# Changing an antibody Fv against ThiS

The target was the sulfur carrier protein ThiS from Shewanella: MIQITINQQLENINTNVVLTELLDNKGISHNSVALVVNQRIIPRSQWHEYVCQPNDNIEFFSAVAGG

The starting Fv, with its heavy and light chains each numbered sequentially: VH: EVKLQESGGGLVQPGGSLKLSCATSGFTFSYYWMYWVRQTPEKRLEWVAYIDDDGSTKYYPDTVKGRFTISRDNAKNTLYLQMSRLKSEDTAMYYCARLGIGLALDYWGQGTTVTVSS VL: DIVLTQSPSSLSASLGDTITITCHASQNINTRLSWYQQKPGNIPKLLIYKASTLETGVPSRFSGSGSGTGFTLTISSLQPEDIATYYCQQSESGPLTFGGGTKLEIK

The two are predicted to dock like this:
């Protein structure tokens, strides 16, 4: 387990989780969000290879009103 | 140096069409969501369209949906806005902008003016 | 869509003053609020994102605060170059929406 921050909320996740898996686990459609990790844009083409690290600060913006 | 440069604005009659372009340089264009934002003569800022990083998903307000089409060519580092069935209400300065860190529009172009007048 | 309401729509202040501009969101946007400055004849420029984080190169006399539905931009020690219209913008939920603007004049 490692600790990360997602949209300012602390979460514990397994080691070796990539961004695509993180989004899938949260039920978030990959084509509906922009994603920032540690104040850097991570393009969707790289999400399958970016492994979450301890203390990563992850933010996403939904392109549709979701509620 | 990040640069955004719009072109293709002009004077057009109601019902006419224009295609705007935004040439970009100084960053990896294919990494970023891109926006078209317009500023009305009353100085209000209004989003007009946005597009995700690979161009597969596009969004429009109801006021332009079905009339405007956003697109991108990542090989040419260029963003586009095809405008059709233009109305006088579409008269504005049209900016392209990049969605950056903090989920804010961190770089804007100089704008191109569209005037719809009979 | 999330509606942002700015107050005041315009104000006039003296050099050296401290002024505040408010932005009210129609629903909770956490801290996903940005501020832009548009000087006369110029394009909008990002000043603040995430409610309170200054963009690189922005003078420290600018500050932002707030969360939820109420947000404030503060400019202290007002300078002649601060003549501009200021806009807020939310990025909590698509579509990105803007406030109506606040025009600042120096008397």
């Amino acid at each position: 387990m490692i600790q990360i921050t997602i949209n300012q909320q602390l979460e514990n996740i397994n080691t070796n989780v990539v961004l695509t898996e993180l989004l899938d686990n949260k039920g978030i459609s990959h084509n509906s969000v922009a994603l920032v990790v540690n104040q850097r844009i991570i393009p969707r083409s790289q999400w399958h290879e970016y492994v979450c690290q301890p203390n990563d600060n992850i933010e996403f913006f939904s392109a549709v009103a979701g509620g | 140096e990040v640069k955004l440069q719009e072109s293709g604005g002009g004077l057009v009659q109601p019902g006419g069409s224009l295609k705007l372009s935004c040439a970009t340089s100084g960053f990896t264009f294919s990494y970023y969501w891109m926006y078209w934002v317009r500023q009305t003569p009353e100085k209000r800022l209004e989003w007009v369209a946005y597009i995700d990083d690979d161009g597969s998903t596009k969004y429009y307000p109801d006021t332009v949906k079905g009339r405007f089409t956003i697109s991108r060519d990542n090989a040419k580092n260029t963003l586009y806005l095809q405008m059709s069935r233009l109305k006088s209400e579409d008269t504005a300065m049209y900016y392209c902008a990049r969605l950056g860190i903090g989920l804010a529009l961190d770089y804007w172009g100089q704008g191109t003016t569209v005037t719809v007048s009979s | 869509d999330i509606v942002l309401t700015q107050s005041p729509s315009s104000l006039s202040a003296s050099l050296g003053d401290t002024i505040t501009i408010t932005c009210h969101a129609s629903q909770n946007i956490n801290t996903r609020l940005s501020w832009y400055q548009q000087k006369p004849g110029n394009i909008p420029k990002l000043l603040i994102y995430k409610a309170s984080t200054l963009e690189t190169g922005v003078p420290s006399r600018f500050s932002g605060s707030g969360s939820g539905t109420g947000f404030t931009l503060t400019i202290s020690s007002l300078q002649p170059e601060d003549i501009a219209t200021y806009y807020c913008q939310q990025s909590e939920s698509g579509p990105l929406t803007f406030g109506g603007g606040t025009k600042l004049e120096i008397k």

No experiment supports the structures or binding outcomes described here; all were computed predictions.

## Step 1

Heavy Y31D, heavy W33F and light E55Q together were predicted to be harmful. In CDR-H1, heavy Y31 had rested on target P43 and hydrogen-bonded to Q46, while heavy W33 covered target S32, V33, A34 and A63. Light E55 had no lasting contact. The variant could not be placed reliably, so its new contacts were unknown, and the starting design remained the current lead.

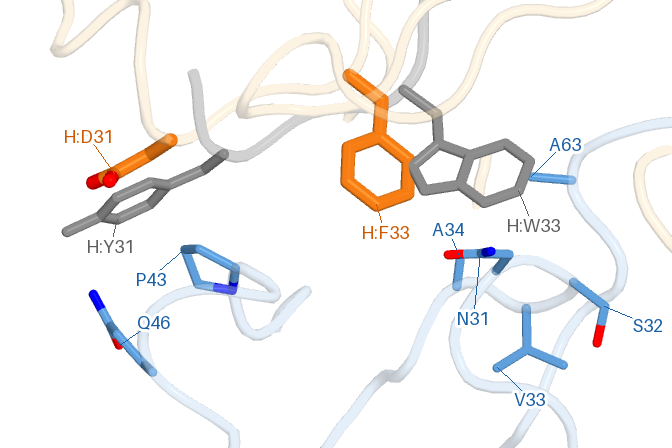
Heavy W33F and Y31D near target V33, A34, P43 and Q46, with old side chains gray, new ones orange and target residues blue. Each close-up shows one of several predicted models, with close polar atoms joined by dashes; the text counts only contacts that most of the models share.

## Step 2

Combining heavy D53K, heavy G100W and light S91D was expected to reduce affinity. Heavy D53 had formed a salt bridge with target R44, heavy G100 grazed target I41, and light S91 lay against target F61. No dependable pose emerged; charge repulsion, crowding and a carboxylate beside a nonpolar ring were all plausible costs.

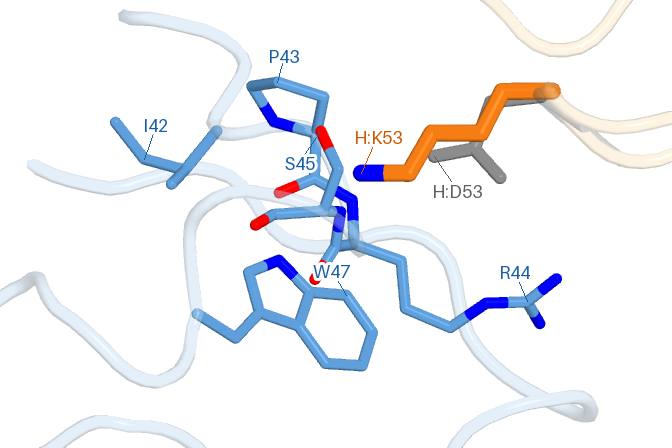
Heavy D53K near target P43 and R44, overlaid on the earlier pose.

## Step 3

Heavy Y31D with light G94T was predicted to be harmful. Light G94, in CDR-H3's light-chain counterpart CDR-L3, had made backbone hydrogen bonds with target S62 and A65. A branched side chain may have hindered that close approach, but the variant's placement was uncertain, and the heavy Y31 ring on target P43 had also been removed.

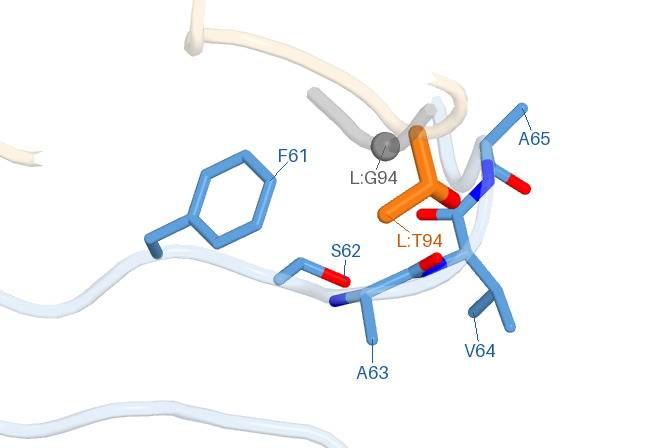
Light G94T beside target S62 to A65, overlaid on the earlier pose.

## Step 4

Pairing heavy D53P with light G94S was expected to reduce affinity. Proline removed the charge that had paired with target R44, and serine added a side chain where the light chain met the target backbone. Either could explain why no clear binding position was found.

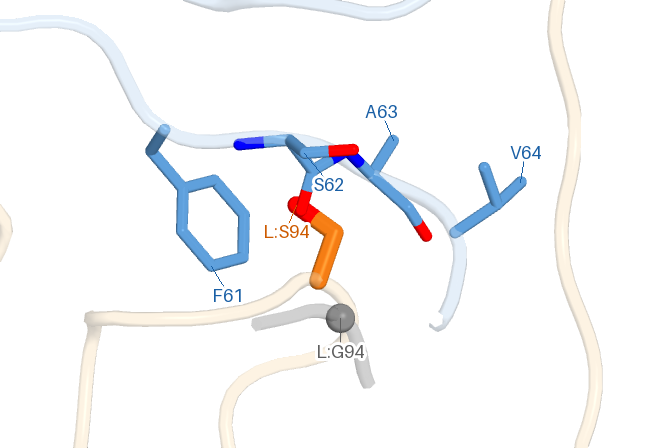
Light G94S beside target F61 to V64, overlaid on the earlier pose.

## Step 5

Heavy L99F and light R32I made a pair predicted to be harmful. Heavy L99 had only brushed target A34, I41 and F61. Light R32 had hydrogen-bonded to target N7 and the F60 backbone, which an isoleucine side chain cannot do. That loss may have contributed, though the new contacts were unresolved.

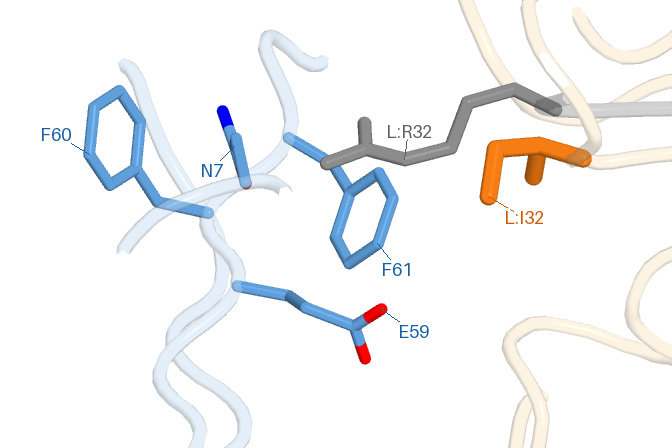
Light R32I near target N7, E59 and F60.

## Step 6

With heavy S56D and heavy Y59R, affinity was expected to fall. In CDR-H2, heavy S56 had hydrogen-bonded to target R44, and heavy Y59 had covered target A63 and V64. Arginine probably suited that nonpolar patch poorly, but there was no trustworthy pose to check.

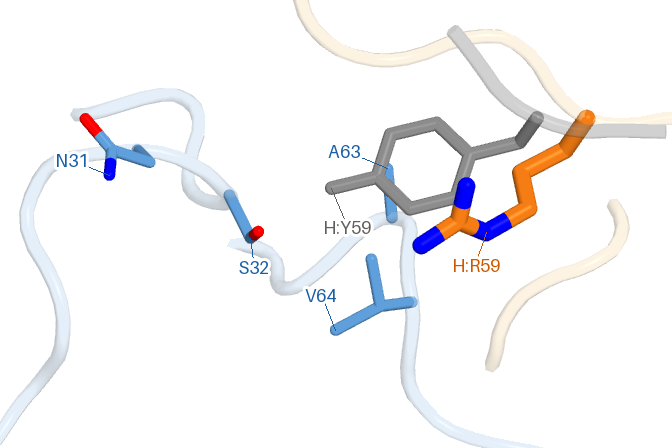
Heavy Y59R near target A63 and V64.

## Step 7

Heavy Y50F, light S93G and light L96Q were jointly predicted to be harmful. Heavy Y50 had hydrogen-bonded to the target A63 backbone, light S93 skimmed the target's C-terminal stretch, and light L96 leaned on target F61. Losing the tyrosine hydroxyl or putting an amide beside that ring may have left the variant without a settled pose.

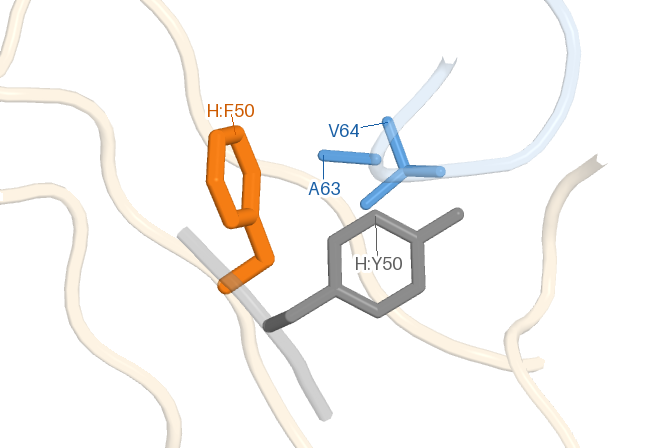
Heavy Y50F near target A63 and V64.

## Step 8

The set of heavy S56I, light G94Y and light L96P was expected to reduce affinity. It removed the hydroxyl bonded to target R44, added bulk beside target S62 and A65, and replaced a leucine touching target F61. CDR-L3 may have been distorted, although the modelled complex was too uncertain to tell.

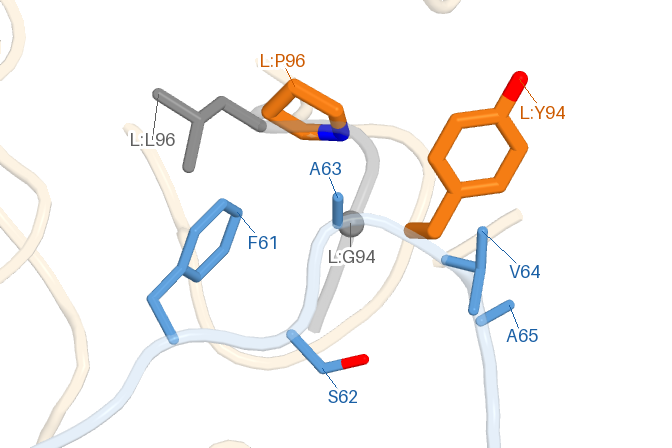
Light G94Y and L96P beside target F61 to A65, overlaid on the earlier pose.

## Step 9

Heavy W33F plus heavy L103I was predicted to be harmful. Both changes preserved hydrophobic character, but one shrank the ring over target V33 and A34, and the other moved a branch point beside target F61. No reliable pose resulted, suggesting that shape mattered too.

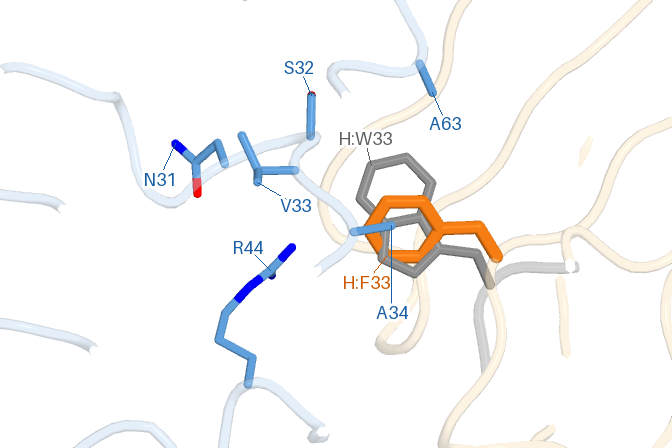
Heavy W33F near target S32, V33, A34 and A63.

## Step 10

Together, heavy W33F, heavy L103G and light G94D were expected to reduce affinity. Besides shrinking the tryptophan, they deleted a side chain lying on target F61 and put a charge beside the target S62 backbone. The new contacts could not be established, and the starting design was still the current lead.

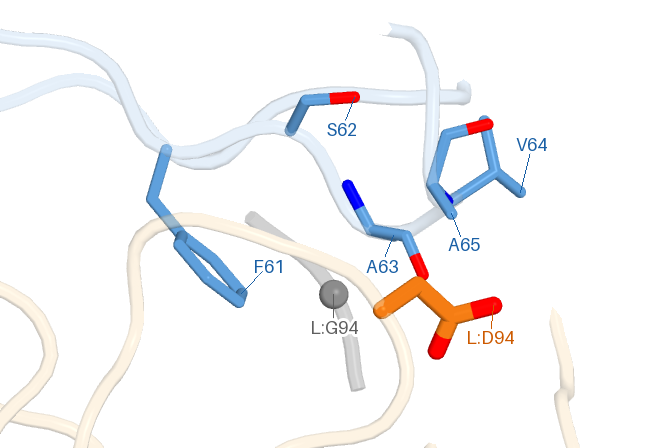
Light G94D beside target F61 to A65, overlaid on the earlier pose.

## Step 11

Heavy I101V alone was predicted to be helpful. At this CDR-H3 position, isoleucine had packed against target Q39, whereas valine met Q39, R40 and I41. Being one carbon smaller may have let it settle more closely against that target loop. This variant became the current lead.

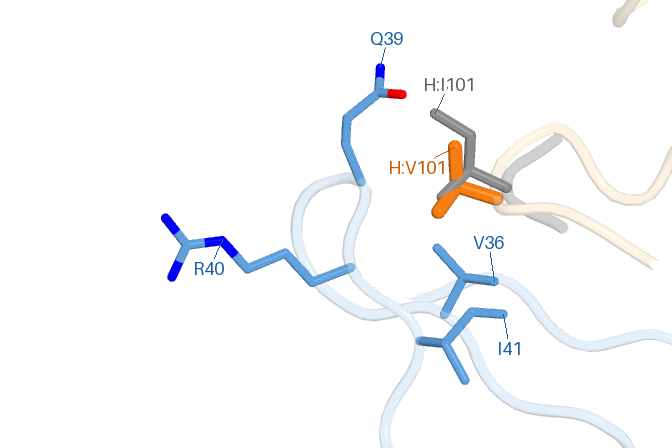
Heavy I101V near target Q39, R40 and I41.

## Step 12

Adding heavy Y31D and heavy W33F was expected to reduce affinity greatly. In the current lead, heavy Y31 met target P43 and Q46, and heavy W33 spanned target V33, A34, F61 and A63. The variant had no convincing placement, perhaps because so much aromatic surface was gone, and it was dropped.

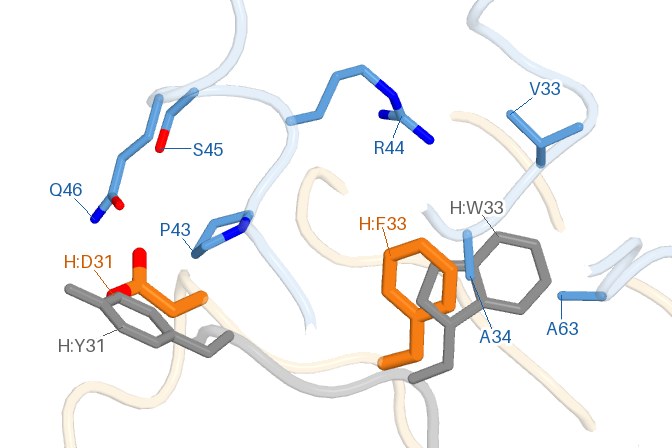
Heavy W33F and Y31D near target V33, A34, P43 and Q46.

## Step 13

Heavy Y31D, heavy T57W and light P95I were expected to enhance affinity greatly, and all entered the current lead. Heavy T57 had scarcely reached target N31, but tryptophan spread across target S32, V33, S62 and A63. Light I95 packed against target V64, where proline had only grazed A63. Heavy D31 kept the tyrosine's contacts with target P43 and Q46.

The pose also shifted. Heavy G102 gained a backbone hydrogen bond with target Q39, heavy W33 and L103 took over target I41 from heavy Y32, and heavy W33 left target V33 and A63. Added nonpolar packing was a likely source of the gain, though no change was isolated.

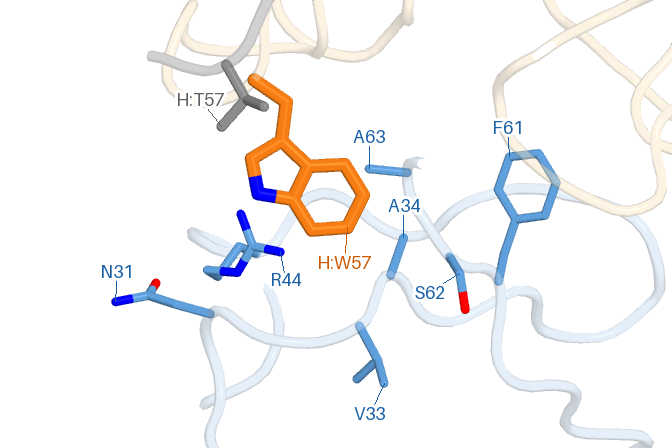
Heavy T57W near target V33, S62 and A63, with the earlier binder overlaid on the variant's pose.

## Step 14

On its own, heavy W33F was predicted to be very harmful. The tryptophan had lain against target A34, I41 and F61, and with phenylalanine no credible pose remained. The smaller ring probably could not span this hydrophobic patch, so tryptophan stayed.

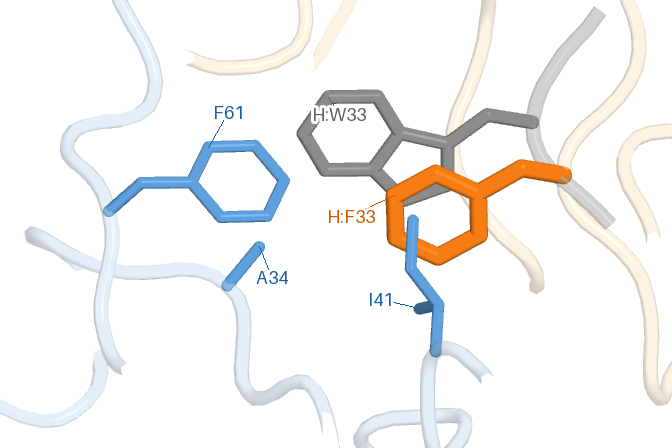
Heavy W33F near target A34, I41 and F61.

## Step 15

Heavy Y32D, light R32K and light G94R were expected to reduce affinity sharply and were not kept. Heavy D32, like the tyrosine, hardly met target R40. Light K32 retained the salt bridge to target E59 but lost the hydrogen bond to the F60 backbone. Light R94 touched target F61 and bonded to the S62 backbone, but glycine's backbone pairing with target S62 and A63 was gone.

Heavy Y50 also lost its bond to target A63, and light S93 released target V64 and A65. New contacts from heavy D53 to target R44 and heavy L103 to target Q39 apparently could not compensate.

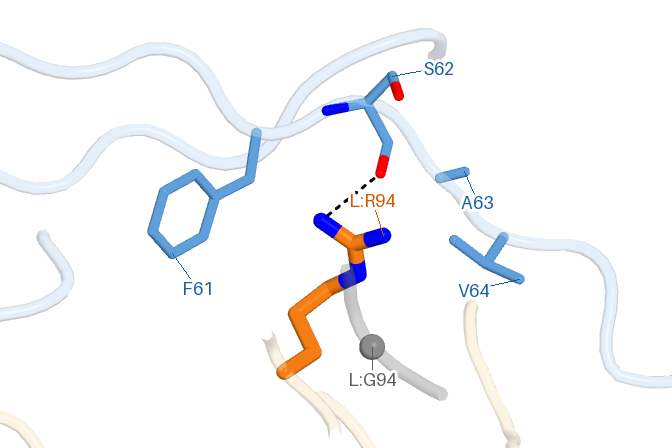
Light G94R beside target F61 to V64.

## Step 16

Heavy D53E with heavy K58I was predicted to be helpful, and both were carried forward. Heavy D53 had by now only rested on target P43; glutamate kept that contact and added a hydrogen bond to the target R44 backbone. Its longer reach was a plausible explanation. Heavy position 58 made no stable contact before or after, but an indirect contribution could not be excluded.

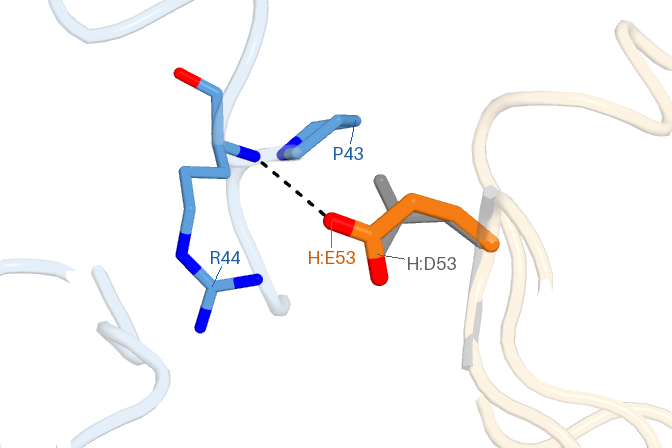
Heavy D53E near target P43 and R44.

## The final design and what ThiS wants

The best design came from step 16 and was expected to have far greater affinity than the start. It carried heavy Y31D, D53E, T57W, K58I and I101V, with light P95I: VH: EVKLQESGGGLVQPGGSLKLSCATSGFTFSDYWMYWVRQTPEKRLEWVAYIDEDGSWIYYPDTVKGRFTISRDNAKNTLYLQMSRLKSEDTAMYYCARLGVGLALDYWGQGTTVTVSS VL: DIVLTQSPSSLSASLGDTITITCHASQNINTRLSWYQQKPGNIPKLLIYKASTLETGVPSRFSGSGSGTGFTLTISSLQPEDIATYYCQQSESGILTFGGGTKLEIK

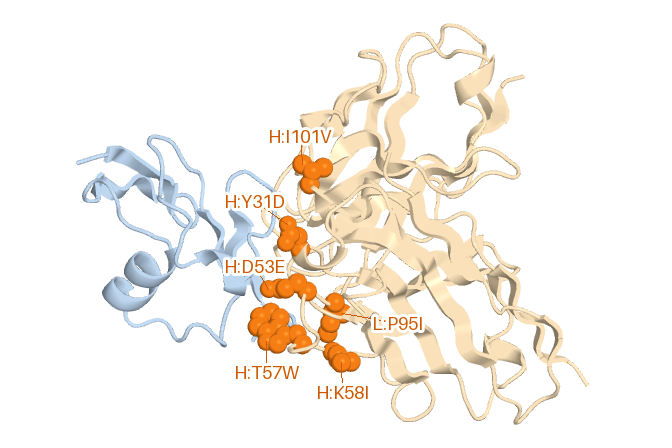
The final complex, with the target pale blue, the binder pale orange and side chains that differ from the start as orange spheres.

The predictions favored broad hydrophobic cover of target A34, V36, I41 and F61, shared among heavy W33, L99 and L103, with the clearest evidence for tryptophan at heavy 33. Nearby, at heavy 101, they preferred valine to isoleucine.

Along target S62 to A65, they favored backbone hydrogen bonds from light G94, light S93 and heavy Y50, flanked by aromatic heavy W57 and Y59 and aliphatic light I95. The favored polar partners were light R32 for target E59 and F60, heavy E53 for the target R44 backbone, and a hydrogen-bonding residue at heavy 31 for target Q46.

The predictions argued most directly against shrinking heavy W33 to phenylalanine. Every variant that replaced light G94, R32 or L96, or heavy L103, also fared worse, as did those with lysine or proline at heavy 53. Those changes always came with others, so the case for avoiding each was less certain.